A minibinder for a DUF2845 domain-containing protein

The binder covered a patch of strands and adjoining loops on a DUF2845 domain-containing protein from Pseudomonadaceae, a surface mixing hydrophobic side chains with polar and charged ones.

Target: MSPRPLLLLLLLATGTSQAASLRCGSALVSTGSTTHEVRGKCGDPLSVTPLGERQVTDGYGYRQVEFVEEWAYGPWNGMLYFLTFRGGRLDQVDSKRAN

Starting binder, 94 residues: SPARNLVLQALEVVDDPNSTWSHVLGVLYVKRHQLKRALKSASGKEKKSVKEQLKIVKLMIKVAEKIKGDGPGKNNEKHRKKVRKKIEKVLKLV

The target's strands supplied L46, T49, E70, A72, L80 and F82, and its loops supplied P75, A98 and N99. The binder faced them mainly with its second helix, plus E65 from its third. All structures and outcomes here are unverified predictions from a model, not measurements.

Each design was compared with the baseline, the best design up to that point. Replacements are always in the binder, and the residues they touch belong to the target.

1. Y29→V + Q34→N. Y29 had rested against L80, A98 and N99, while Q34 hydrogen-bonded to T49. Following these replacements, the binder was predicted to bind about as tightly as the baseline, which stayed in place. V29 still reached L80 and A98, and N34 kept the T49 bond. The binder's R32 lost its hydrogen bonds, but new contacts, including H33 with the target's E70, may have compensated.

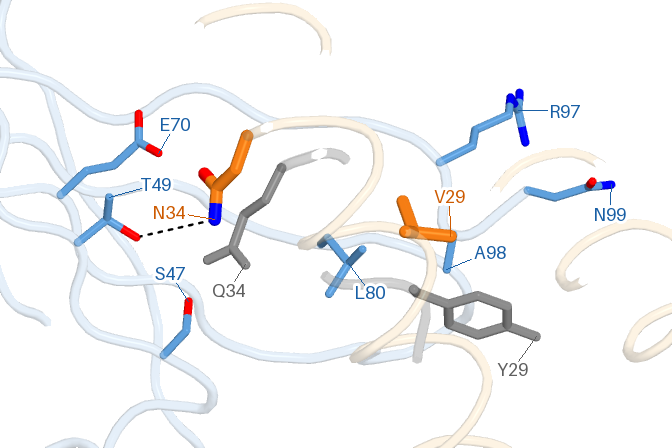
Y29→V + Q34→N near T49, L80, A98 and N99, with old side chains gray, new ones orange and target residues blue. Each close-up shows one of several predicted models, with close polar atoms joined by dashes; the text follows the consensus of the predictions, so the two can differ.

2. Y29→N + V30→Y. Y29 had covered L80, A98 and N99, and V30 had nestled among L46, A72 and L80. The predicted effect was much weaker binding. The model found no reliable placement for the binder. Tyrosine may have overfilled valine's space, or asparagine may have suited the hydrophobic surface poorly.

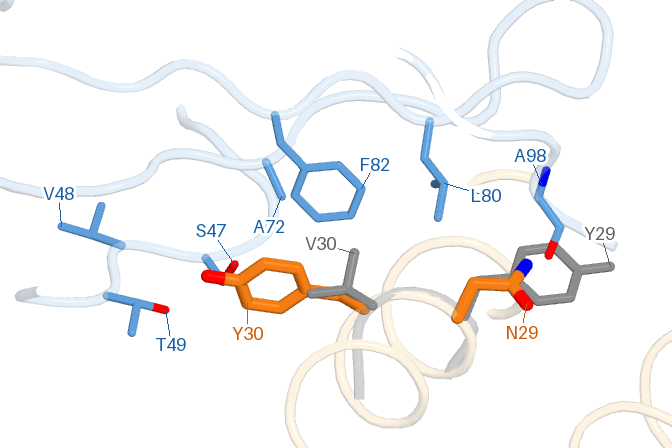
Y29→N + V30→Y laid onto the earlier pose, near A72, L80, F82 and A98.

3. S22→F + Q34→T. S22 had grazed P75, and Q34 had bonded to T49. Against the baseline, this was predicted to be a poorer binder. F22 still only brushed P75, and T34 made no lasting contact, perhaps because threonine was too short to reach T49.

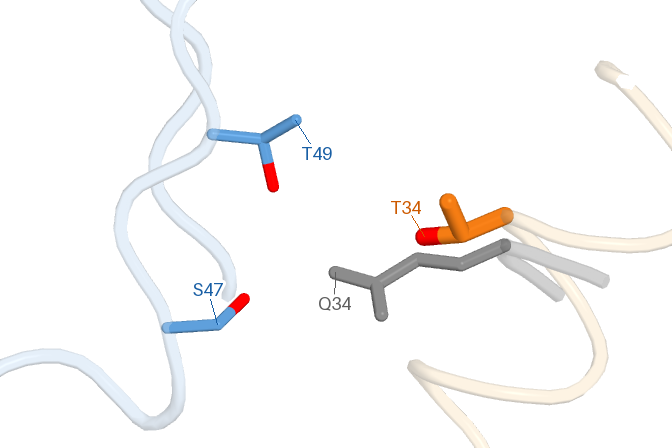
Q34→T beside S47 and T49.

4. G26→F + H33→R. G26 had lain just within reach of L46, G74 and P75, and H33 had leaned on F82. Modelled affinity was sharply lowered, and the binder's position became uncertain. A phenyl ring may not have fitted where glycine sat, though arginine beside hydrophobic F82 could also have contributed.

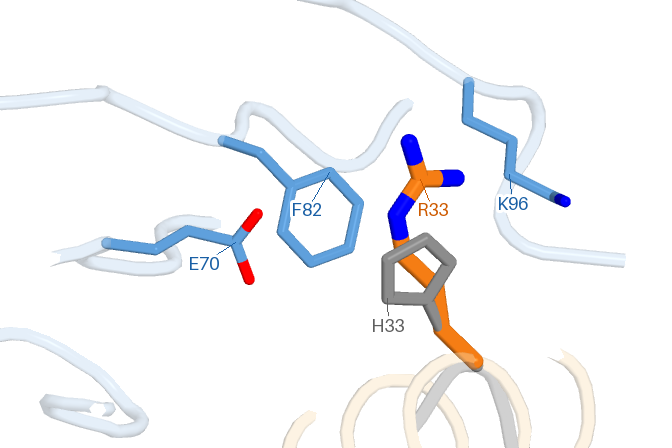
H33→R laid onto the earlier pose, near E70, F82 and K96.

5. Y29→N + H33→D. The original rings had met L80, A98 and N99, and F82, respectively. After this pair, the binder was expected to bind far less tightly. No dependable complex emerged. Small polar groups probably covered the hydrophobic surface badly, and aspartate may have been repelled by the target's E70.

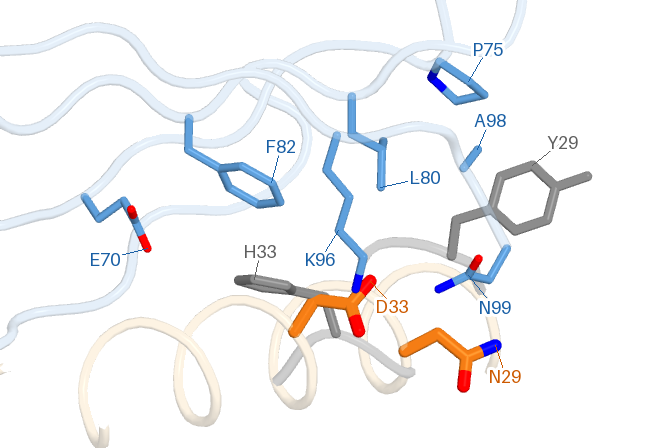
Y29→N + H33→D near E70, L80, F82 and A98.

6. Y29→W + R32→E. Beside Y29's contacts with L80, A98 and N99, R32 had hydrogen-bonded to N99 and the backbone of A98. The computed result was far weaker binding. W29 lay against P75 and A98, E32 found no stable partner, and the binder's E65 let go of N99. Glutamate cannot donate hydrogen bonds as arginine does, which may explain part of the loss.

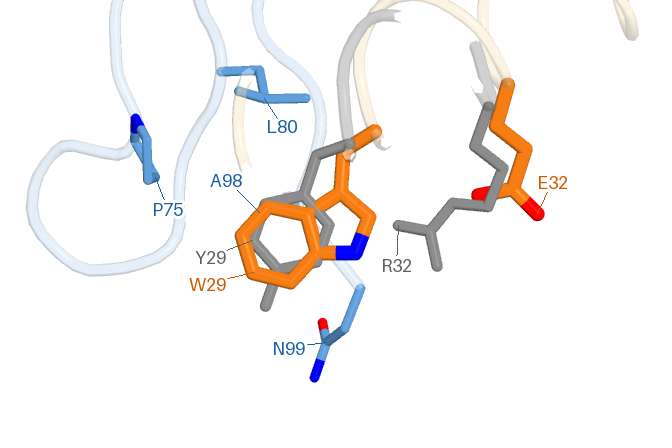
Y29→W + R32→E near P75, L80, A98 and N99.

7. H23→Q + V27→I. Both original residues had only skimmed L46. The prediction was a poorer binder than the baseline. Both new residues skimmed L46 too, and the binder's V30 gained contact with F82, so the contacts did not explain the decline.

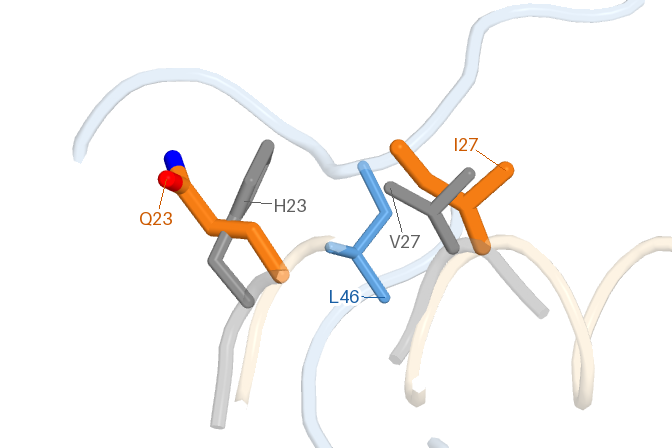
H23→Q + V27→I beside L46.

8. H33→Y + Q34→P. H33 had sat against F82, with Q34 bonded to T49. Computed affinity fell steeply, and the model could not settle on a binding mode. Proline, which lacks the backbone NH that a helix needs, was a plausible cause, though it was not tested alone.

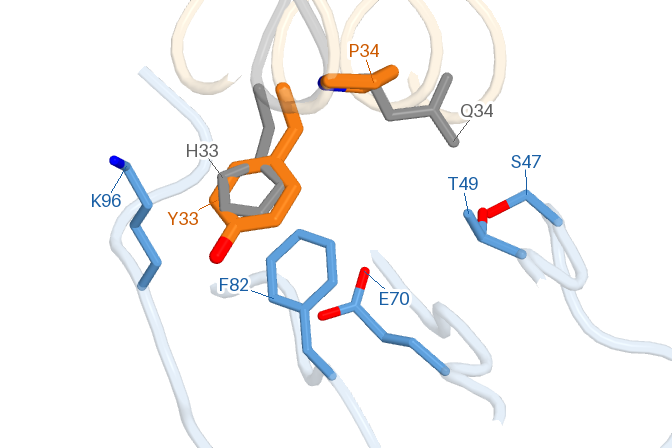
H33→Y + Q34→P laid onto the earlier pose, near T49, E70 and F82.

9. G26→L + R32→I. G26 had lightly touched L46, G74 and P75, while R32 bonded to A98 and N99. With these replacements, the binder was predicted to bind much less tightly. Its placement was unreliable. Leucine may have crowded the target, and isoleucine's side chain could not supply arginine's hydrogen bonds.

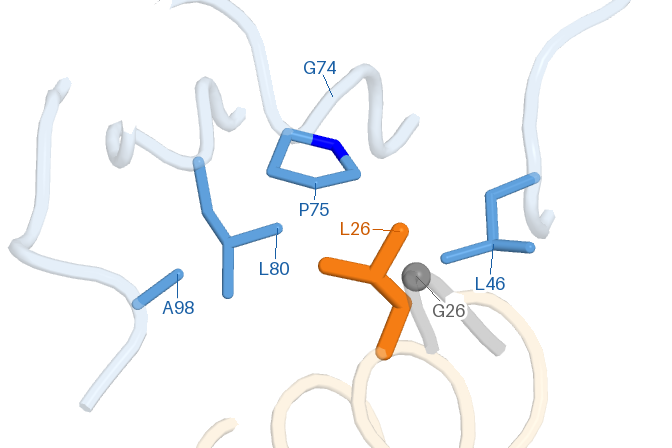
G26→L near L46, G74 and P75.

10. V30→P + R37→Y. V30 had fitted against L46, A72 and L80, and R37 had formed a salt bridge with E70. The expected effect was much weaker binding, with no convincing docked structure. Proline probably disturbed the helix, while tyrosine removed the charge that paired with E70.

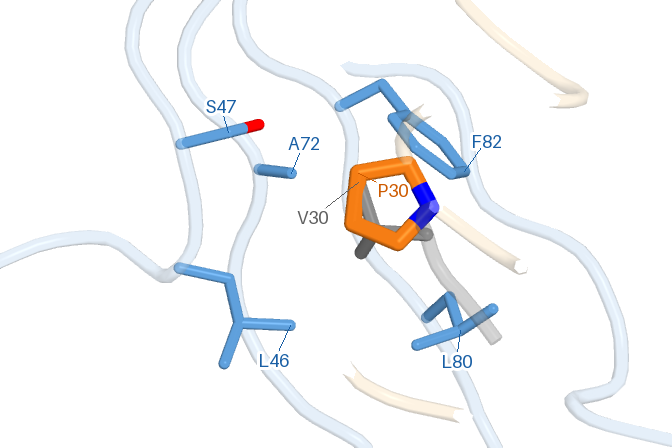
V30→P near L46, A72 and L80.

11. H23→Q + Y29→I. H23 had brushed L46, and Y29 had spanned L80, A98 and N99. Against the baseline, the model predicted a far poorer binder. Q23 lost steady contact, and I29 kept L80 and A98. As in design 1, the binder's R32 lost its bonds, but here its E65 also released N99. Losing that remaining hold on N99 may have mattered.

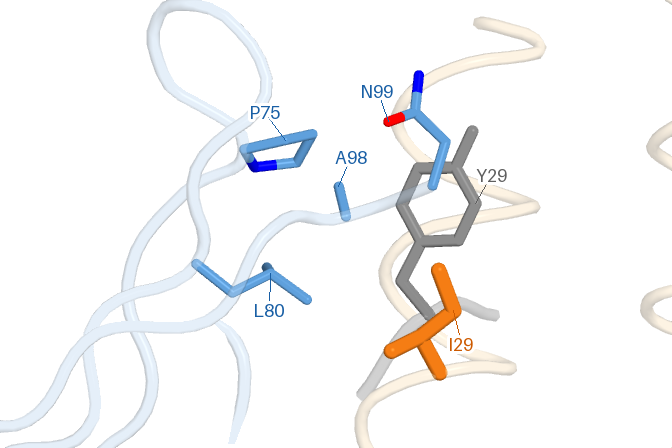
Y29→I near P75, L80, A98 and N99.

12. V30→L + Q34→L. V30 had contacted L46, A72 and L80, and Q34 had bonded to T49. Predicted affinity was greatly lowered, and the binder had no well-defined position. Even leucine may have been too large at 30, and at 34 it offered no side-chain hydrogen bond.

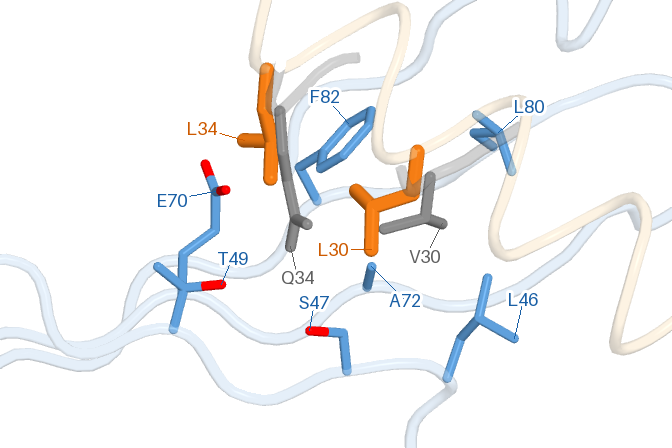
V30→L + Q34→L near L46, T49, A72 and L80.

13. S22→L + H33→F. S22 had grazed P75, and H33 had rested on F82. Following these replacements, the binder was predicted to bind more tightly, and it became the baseline. L22 settled against P75, while F33 met both F82 and K96. Covering more nonpolar surface, perhaps including the lysine's hydrocarbon stem, probably helped, though neither replacement could be credited alone.

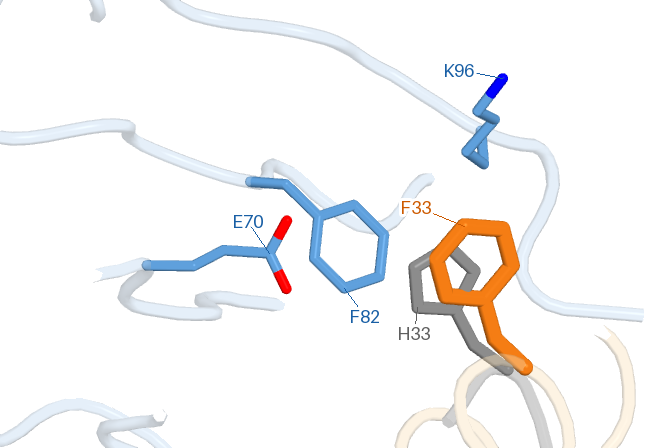
H33→F near E70, F82 and K96.

14. R37→F + E65→Q. R37 had paired with E70, and E65 had hydrogen-bonded to N99. The predicted effect was weaker binding than with the new baseline. F37 had no consistent contact, and Q65 only just reached N99, suggesting that at least one of the lost polar links was useful.

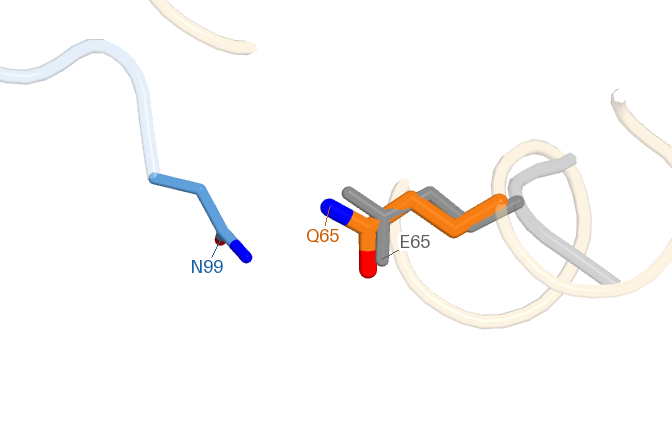
E65→Q beside N99.

15. H23→R + Q34→H. In the baseline, H23 had lain against L46 and Q34 had bonded to T49. This pair was predicted to give a better binder and was carried forward. R23 hydrogen-bonded to the backbone of D44 and P45, and H34 bonded to E70. The binder's V27 and Y29 also gained contact with L46 and L80, respectively. Arginine's reach and histidine's ability to donate a bond to a carboxylate may both have helped.

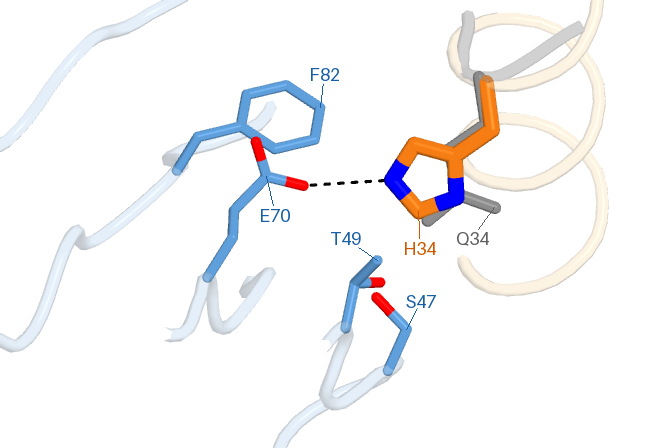
Q34→H near T49, E70 and F82.

16. R23→Q + F33→Y. R23 had held the backbone of D44 and P45, and F33 had touched F82 and K96. Relative to the baseline, modelled affinity was lowered. Y33 kept the same partners, but Q23 merely skimmed L46. The lost backbone bonds seemed the likelier cause, although the added hydroxyl could not be ruled out.

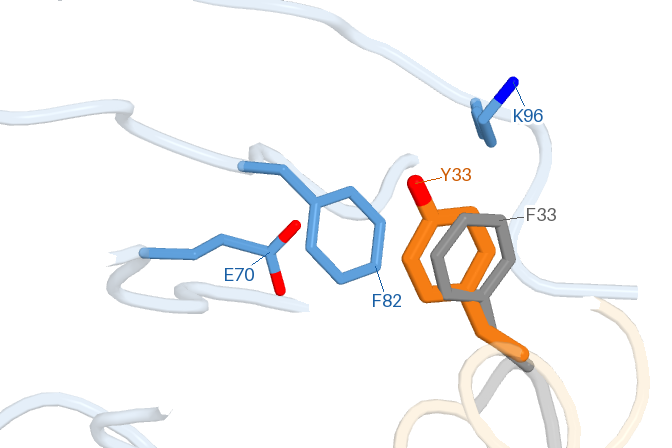
F33→Y near E70, F82 and K96.

17. V30→W + H34→I. V30 had sat among L46, A72 and L80, and H34 had bonded to E70. After these replacements, the binder was expected to bind far less tightly, and the model could not place it with confidence. Tryptophan probably overfilled the site, while isoleucine gave up the E70 bond.

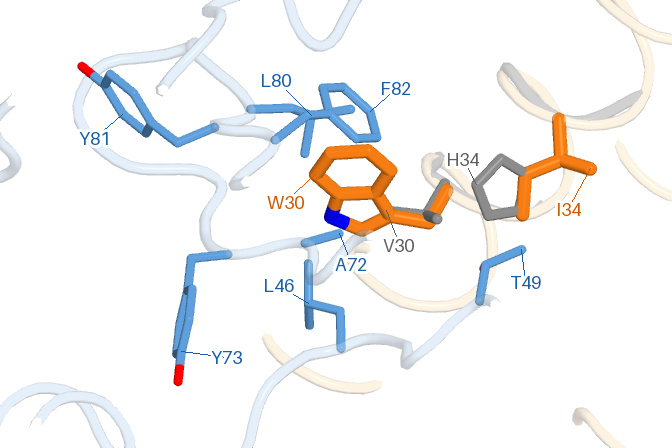
V30→W + H34→I laid onto the earlier pose, near L46, T49, A72 and L80.

The best overall was design 15, carrying S22→L + H23→R + H33→F + Q34→H. It was predicted to bind far better than the starting binder, with a confidently modelled interface.

Final binder: SPARNLVLQALEVVDDPNSTWLRVLGVLYVKRFHLKRALKSASGKEKKSVKEQLKIVKLMIKVAEKIKGDGPGKNNEKHRKKVRKKIEKVLKLV

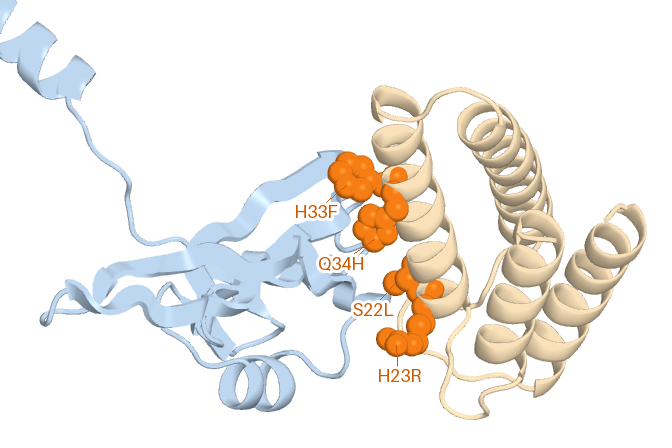
The final complex, with the target pale blue, the binder pale orange and side chains that differ from the start as orange spheres.

The predictions favored a snug hydrophobic center on the binder's second helix: leucine at 22 against the target's P75, valine at 27 against L46, valine at 30 against L46, A72 and L80, and phenylalanine at 33 against F82 and K96. Tyrosine at 29 covered P75, L80 and A98, although valine was tolerated there in one pairing.

Around that center, they favored polar side chains with specific target partners: arginine at 23 for the D44 and P45 backbone, arginine at 32 for A98 and N99, histidine at 34 and arginine at 37 for E70, and glutamate at 65 for N99.

They disfavored bulk in place of the binder's G26 or V30, proline within this helix, small polar residues at 29, charge at 33, and hydrophobic residues at 32, 34 or 37. Because replacements always came in pairs, each single-position preference remained an inference.